A nanobody against a CHC2-type zinc finger protein

A phenylalanine on one of the target's strands is the most distinctive residue of this site, lying where two loops of the nanobody (VHH) meet. The target is a CHC2-type zinc finger domain-containing protein from a Gammaproteobacteria bacterium. All structures and binding outcomes described here are computed, not measured.

Target sequence: MSLAPIPQEFINELLARVDIVQLIDARVPLRKKGKNYIACCPFHAEKTPSFTVTPEKQFYYCFGCSVGGNALSFLMEYEKLSFVEAVYTSSATSKTSRI

Starting nanobody: QVQLVESGGGLVQPGRSLRLSCAASGYTLLNNSLAWYRQAPGKQRELVASIDPYDRTTYADSVKGRFTISRDNGKNTVYLQMNSLKPEDTAVYYCNVRSTDYWGQGTQVTVSS

This is the structural model for those sequences.
Amino acid sequence: MSLAPIPQEFINELLARVDIVQLIDARVPLRKKGKNYIACCPFHAEKTPSFTVTPEKQFYYCFGCSVGGNALSFLMEYEKLSFVEAVYTSSATSKTSRI
Amino acid sequence: QVQLVESGGGLVQPGRSLRLSCAASGYTLLNNSLAWYRQAPGKQRELVASIDPYDRTTYADSVKGRFTISRDNGKNTVYLQMNSLKPEDTAVYYCNVRSTDYWGQGTQVTVSS
Repeated sequence: MSLAPIPQEFINELLARVDIVQLIDARVPLRKKGKNYIACCPFHAEKTPSFTVTPEKQFYYCFGCSVGGNALSFLMEYEKLSFVEAVYTSSATSKTSRI
Repeated sequence: QVQLVESGGGLVQPGRSLRLSCAASGYTLLNNSLAWYRQAPGKQRELVASIDPYDRTTYADSVKGRFTISRDNGKNTVYLQMNSLKPEDTAVYYCNVRSTDYWGQGTQVTVSS
């Protein structure tokens, strides 16, 4: 017996609640640049920061290697997580966001 | 489990059109960089088209003006509209979510008189 797929509506709500800037900054230190955040890309070697995180639209994009995605994509690639593990990890982060 | 499933390939005459689809399950394509690749027999896999989170697109020179990549977030699907098909476009076409190793099984496109 296999598990049912995670519903798309749940994924959409989760992504709406997760702050991609906080999630990425915890793993790759970001610097604010205007409305966005930047760093050297964690997915390819470079000396000039081209990895941009956009809080308004909640995505990342690297102008150097053209990789881009959402918070779940980042966790899966950076931490080598399965989709289910990334969902769990991002859910825990969302619960603990306080200042 | 993440699955990417391509469809819409087939055998067509030169000059005709096809639309390829790639549907994702167990994954969301929202704000991802997405790409279509193709591989002809005996050749390396080559990038055909890409779309980024800014909705900027790129195309291989051999397909510019004929192919269009697009996506429908409501259907969790990426498309490749292929117009004015040529025999040189004959290949297996794969969709790929950039930043991941997820690939579909591919869909065959054959352009022959």

Numbering is sequential along each chain. The phenylalanine is target F59, which with Y61 and F63 forms an aromatic patch under CDR2. CDR1 runs along the backbone of target S66 to N70 and reaches helices bearing I11, S73, M76 and F83, while CDR3 meets V67, M76 and E77. Each variant is built on and compared with the template, the best design so far. All mutations are in the binder.

(1) Y27R, L30P, Y54S and R98T are together expected to reduce affinity sharply, and no reliable pose emerges. In the template, Y27 hydrogen-bonds to target S73 and rests on M76 and F83, while Y54 covers the aromatic patch. Losing both rings, with proline constraining the CDR1 backbone near target N70, may be the cause.

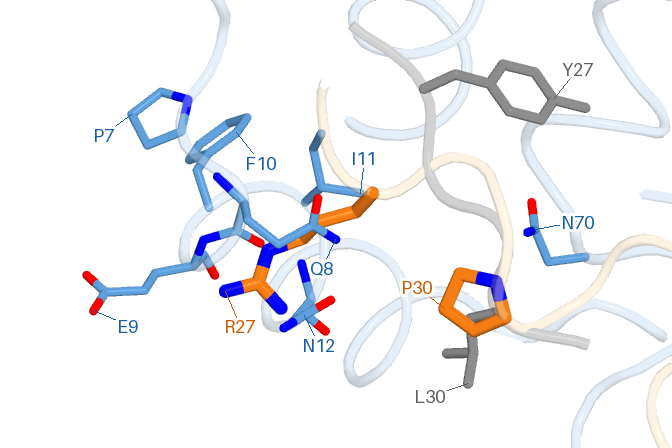
Y27R and L30P, overlaid on the template pose, near target I11, N12 and N70, with old side chains gray, new ones orange and target residues blue. Here and below, any dashes link polar atoms that lie close in one sampled model; the description keeps to bonds found in a majority of the models.

(2) D52Y, T100N and D101K are expected to reduce affinity greatly. Binder D52 lies against target Y61 and T100 against E77, whereas D101 has no steady partner. Tyrosine may be too bulky beside Y61, but the variant cannot be docked with confidence.

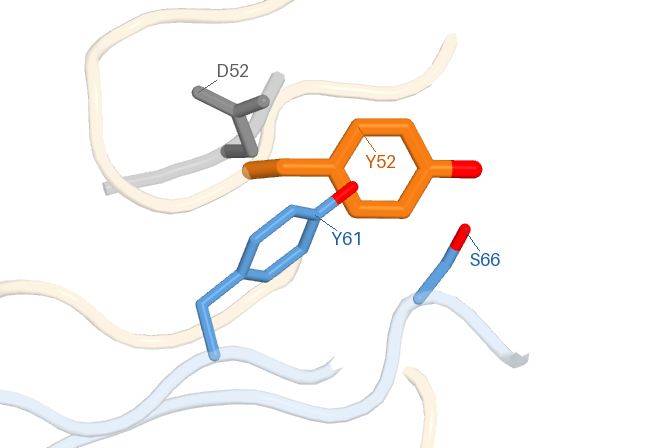
D52Y with target Y61 and S66.

(3) With Y27F, R56L, S99M and Y102R, affinity is expected to fall steeply, and the pose is unresolved. The first two remove the groups that hydrogen-bond to target S73 and Y61. The others put long side chains where serine meets target V67 and tyrosine meets M76.

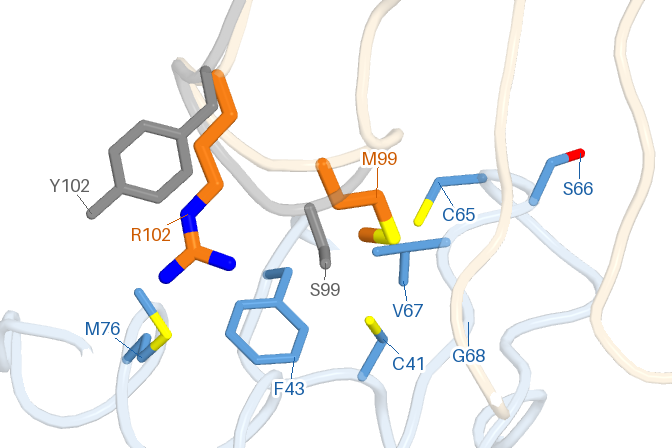
S99M and Y102R, overlaid on the template pose, near target S66, V67 and M76.

(4) Y27V, L30N and P53W are also expected to reduce affinity severely, leaving no dependable pose. Binder P53 nestles among target F59, Y61 and G68, a space that tryptophan plausibly overfills. Valine at 27 cannot bond to target S73, and position 30 turns polar.

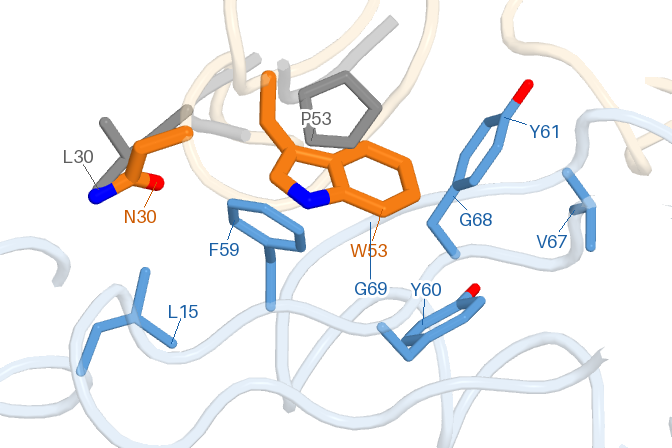
P53W and L30N, overlaid on the template pose, near target L15, F59 and Y61.

(5) G26I, R98D and Y102M bring a large expected reduction in affinity, with no trustworthy complex. Binder G26 only grazes target F83, and R98 only grazes S66 and V67, so their contacts explain little. The charge reversal, or the loss of the Y102 ring from target M76, may contribute.

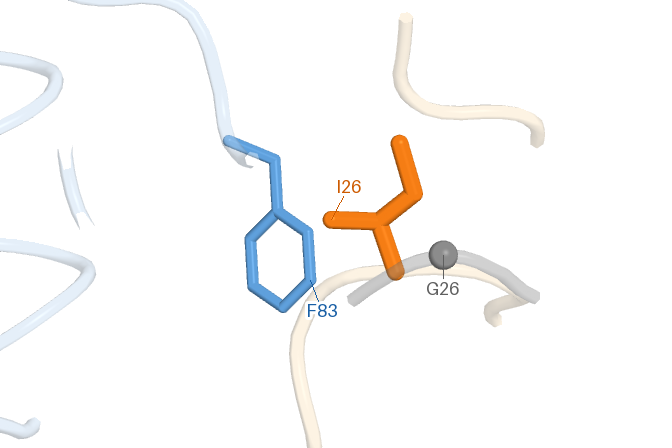
G26I, overlaid on the template pose, beside target F83.

(6) For G26Y, Y27I, P53A and Y102P, affinity is expected to drop heavily, and placement is uncertain. Both tyrosines that lie on target M76 are gone, and alanine offers the aromatic patch less surface than proline.

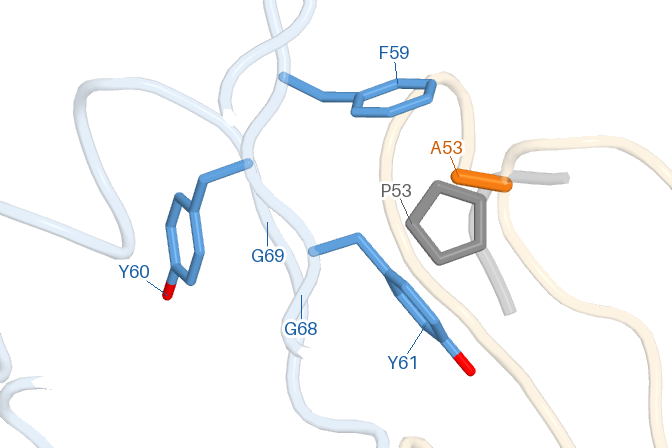
P53A with target F59, Y61 and G68.

(7) D52E, Y54F and R98L are expected to reduce affinity substantially, again without a credible pose. The first two are conservative changes at the aromatic patch, and the third removes a charge at a marginal contact. The template's contacts do not account for so large an effect.

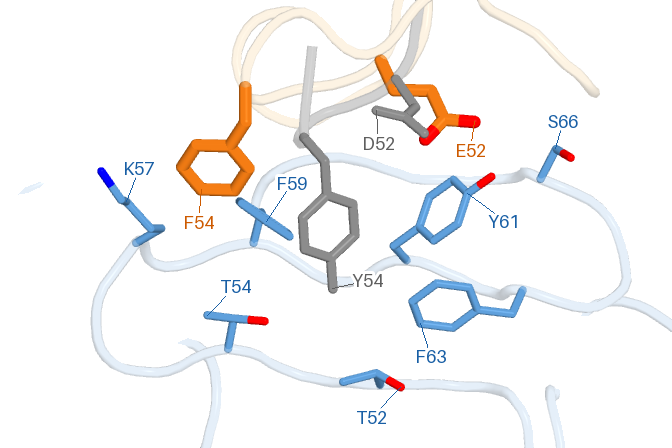
Y54F and D52E, overlaid on the template pose, near target F59, Y61 and F63.

(8) T28S, N32L and Y54F are expected to reduce affinity, though more moderately. Binder F54 still covers target F59, Y61 and F63, so those contacts do not need the hydroxyl. S28 only brushes target I11, which threonine packed against. L32 leans on target G69 but cannot bond to S73, and binder Y27 loses its S73 bond too. Leaving that serine without either partner is a likely cost.

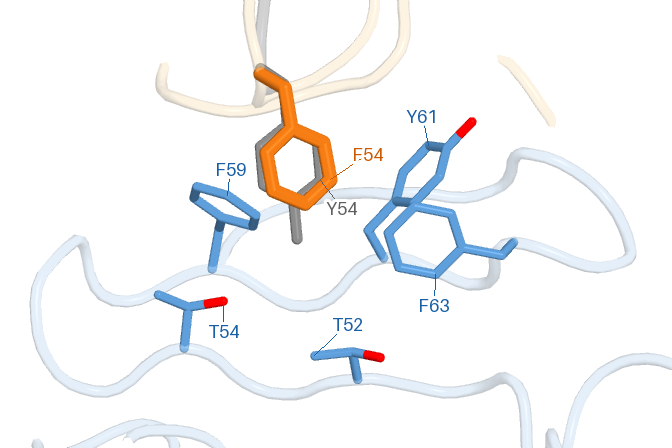
Y54F with target F59, Y61 and F63.

(9) G26N, S33T and Y54M are expected to leave affinity essentially unchanged, and the template stays. Binder T33 preserves serine's hydrogen bonds to the backbone of target S66 and G68. M54 meets the same three aromatic residues as tyrosine, suggesting that a flexible hydrophobic chain can serve there. N26 merely skims target P5, I6 and F83.

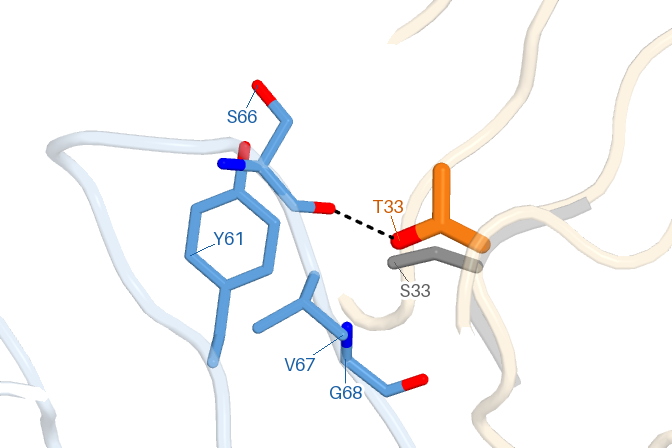
S33T with target S66, V67 and G68.

(10) L30I, N31K and S99G are expected to enhance affinity, and all three enter the template. Binder I30 keeps the backbone bond to target N70 and adds packing on L15, while T28 gains contact with target L72 and F83. K31 retains the F59 contact and the backbone bond to G69, but gives up asparagine's bond to the backbone of target K57. G99 largely withdraws from target V67. Better hydrophobic packing by CDR1 probably outweighs these losses.

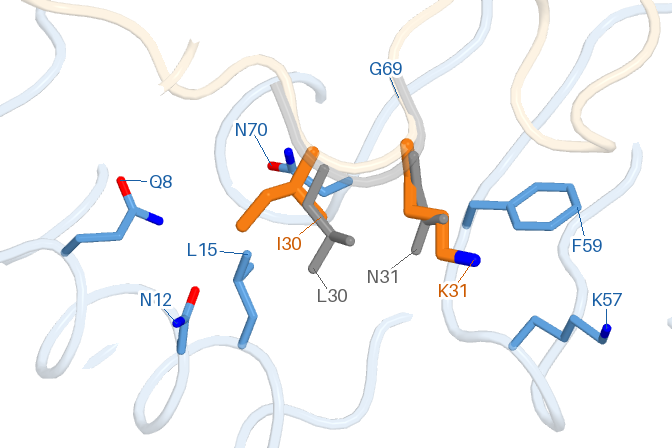
N31K and L30I with target L15, K57, F59 and N70.

(11) I30Y, N32S, S33G and D52T are expected to reduce affinity drastically, and no convincing pose remains. Tyrosine may not fit against target L15, serine may fall short of S73, and glycine has no hydroxyl for the backbone of S66 and G68. The side chain against target Y61 changes as well.

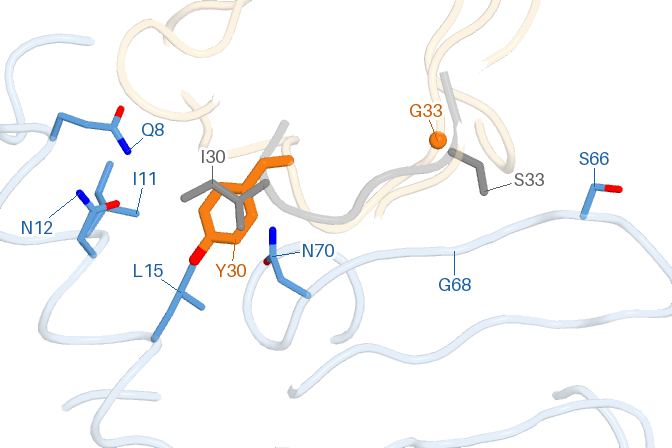
I30Y and S33G, overlaid on the template pose, near target L15, S66 and G68.

(12) I30F, K31T and Y54W carry a steep expected reduction in affinity, with the docking left in doubt. Larger groups now occupy the positions facing target L15 and the aromatic patch, and a β-branched residue replaces lysine at F59. Crowding is a reasonable guess.

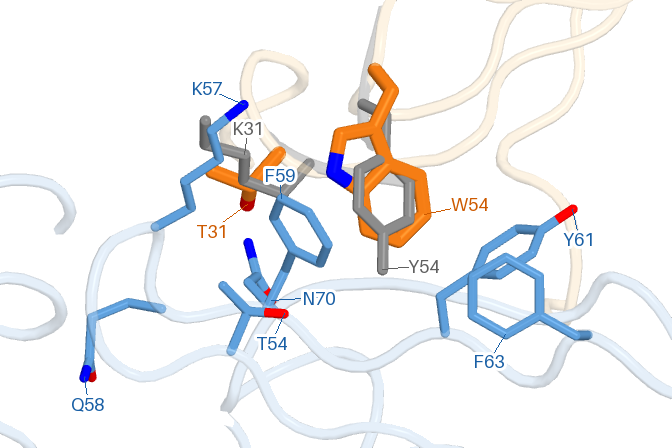
Y54W and K31T with target K57, F59, Y61 and F63.

(13) Y27Q, S33Y, R56P and Y102R are expected to reduce affinity greatly, and the model settles on no pose. In this template, binder Y27 bonds to target S73 and Y102 to E77, while R56 has little contact. Both rings are lost, and tyrosine at 33 is probably too large to sit against the backbone of target S66 and G68.

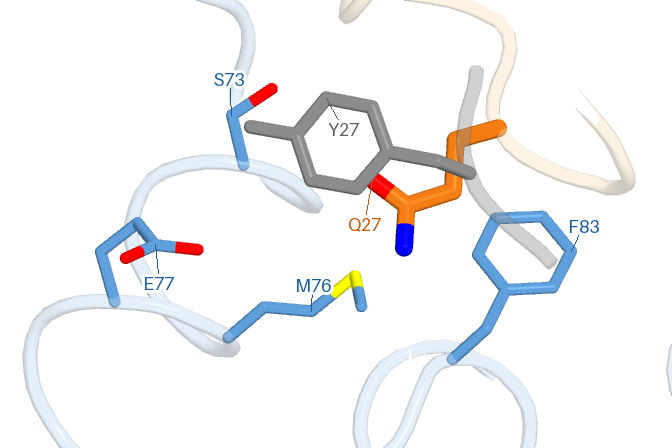
Y27Q, overlaid on the template pose, near target S73, M76 and F83.

(14) With S33T, D52R, R56Y and G99E, affinity is expected to decline sharply, and the complex is poorly defined. Threonine kept its bonds in variant 9, so suspicion falls elsewhere, perhaps on the long arginine at target Y61 or the glutamate beside hydrophobic V67.

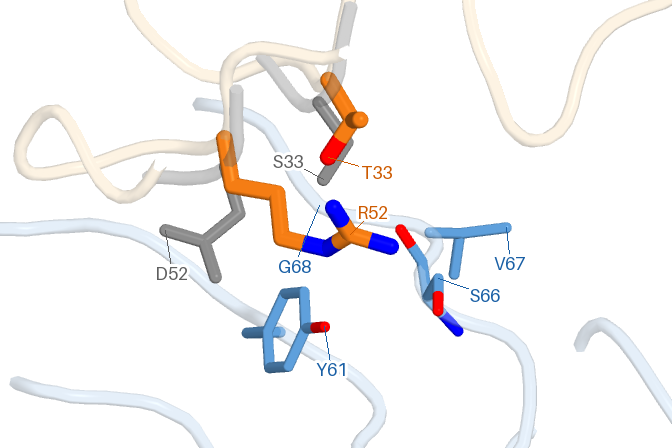
S33T and D52R, overlaid on the template pose, near target Y61, S66 and G68.

(15) G26V, D52Y and P53T are expected to reduce affinity by a wide margin. The nanobody docks differently: V26 lies on target Y88, T53 bonds to the backbone of target Y78, and Y52 grazes target A26, R27 and Y78. Positions 52 and 53 have left the aromatic patch, suggesting that the original pair helps hold CDR2 there.

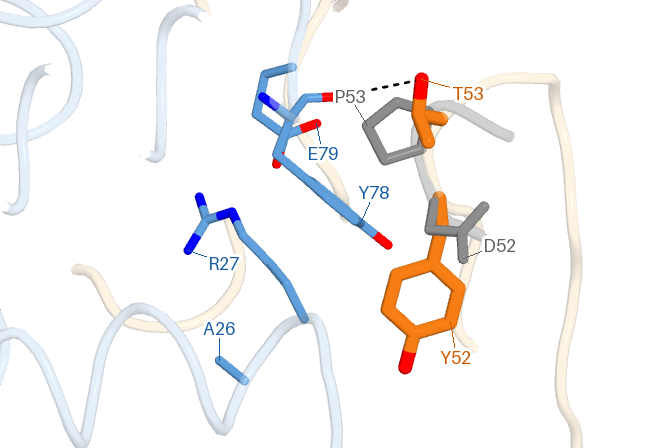
P53T and D52Y with target A26, R27 and Y78, the template overlaid on the variant's pose.

(16) G26A, T28S, I30V and K31N are expected to enhance affinity, and this variant becomes the template. Binder A26 packs on target F83, which glycine scarcely reached. S28 exchanges threonine's hydrophobic contacts for side-chain and backbone hydrogen bonds to target N70. V30 keeps both L15 and the N70 bond, N31 recovers the bond to the K57 backbone, and framework N76 now meets target Q8. The richer hydrogen bonding may explain the gain, although T28S formed no such bonds in variant 8 and so seems to depend on its neighbours.

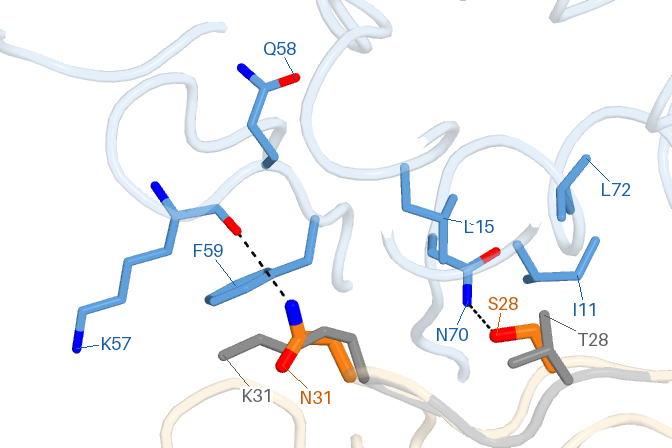
T28S and K31N with target K57, F59, N70 and L72.

(17) V30A, N32D and S33N are expected to reduce affinity strongly. Binder A30 no longer reaches target L15, and N33 keeps the bond to S66 but loses G68 and V67. D32 holds target S73 and adds a bond to the N70 backbone, and binder N76 bonds to target Q8. However, binder A26, Y27 and N31 lose their respective links to target F83, S73 and G69, which suggests that CDR1 loosens along its length.

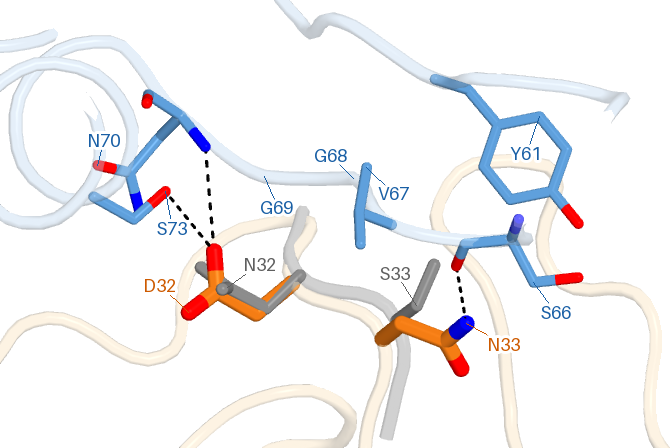
N32D and S33N with target S66, G68, N70 and S73.

(18) A26T, N32R and Y102F lead to a large expected reduction in affinity and no assured pose. Arginine is probably too long for asparagine's place at target S73, phenylalanine cannot hydrogen-bond to E77, and threonine adds bulk at F83.

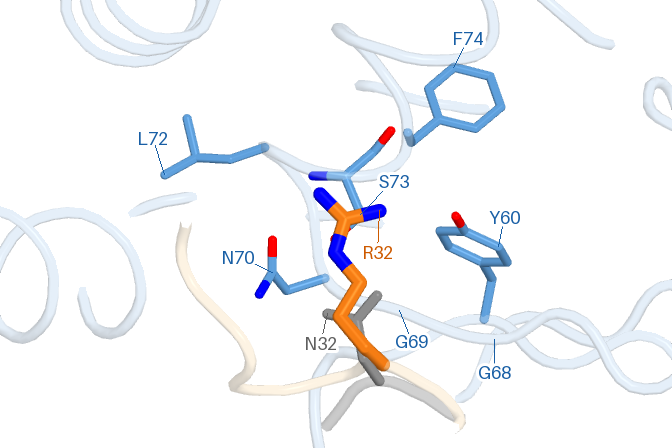
N32R, overlaid on the template pose, near target G69, N70 and S73.

The best design is variant 16, which has a confidently modelled interface and is predicted to bind far more strongly than the start. It carries G26A, T28S, L30V and S99G, with position 31 restored to asparagine.

Final nanobody: QVQLVESGGGLVQPGRSLRLSCAASAYSLVNNSLAWYRQAPGKQRELVASIDPYDRTTYADSVKGRFTISRDNGKNTVYLQMNSLKPEDTAVYYCNVRGTDYWGQGTQVTVSS

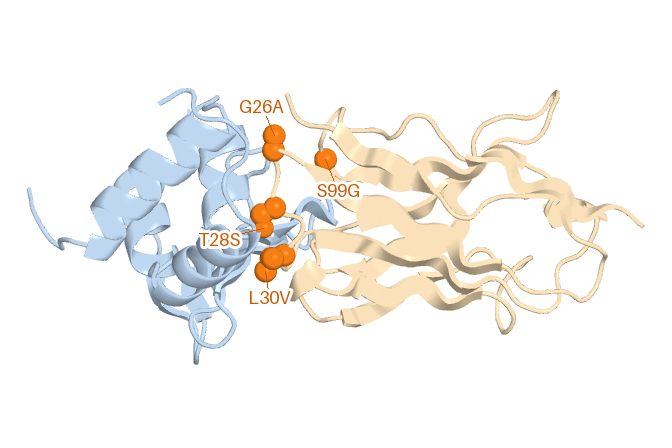
The final complex, with the target pale blue, the binder pale orange and side chains that differ from the start as orange spheres.

Because mutations were always made in groups, preferences at single positions remain inferences. The predictions favor a CDR1 of mostly compact residues that follows the target backbone. This means alanine at 26 against F83, serine at 28 bonding to N70, and valine or isoleucine at 30 against L15. It also means asparagine at 31 for K57 and F59, though lysine is tolerated, and serine or threonine at 33 for S66 and G68. Binder Y27 and N32 supply hydrogen bonds to target S73, and Y102 supplies one to E77.

On the aromatic patch, the predictions favor D52 and P53 beside a sizeable hydrophobic residue at 54, where tyrosine and methionine both appear workable. They disfavor bulky side chains at 30, 32, 33, 52 and 53, and shortening position 30 to alanine. Every variant that replaces binder Y27, N32, D52, P53 or Y102 is predicted to bind more weakly, so these are the safest residues to keep.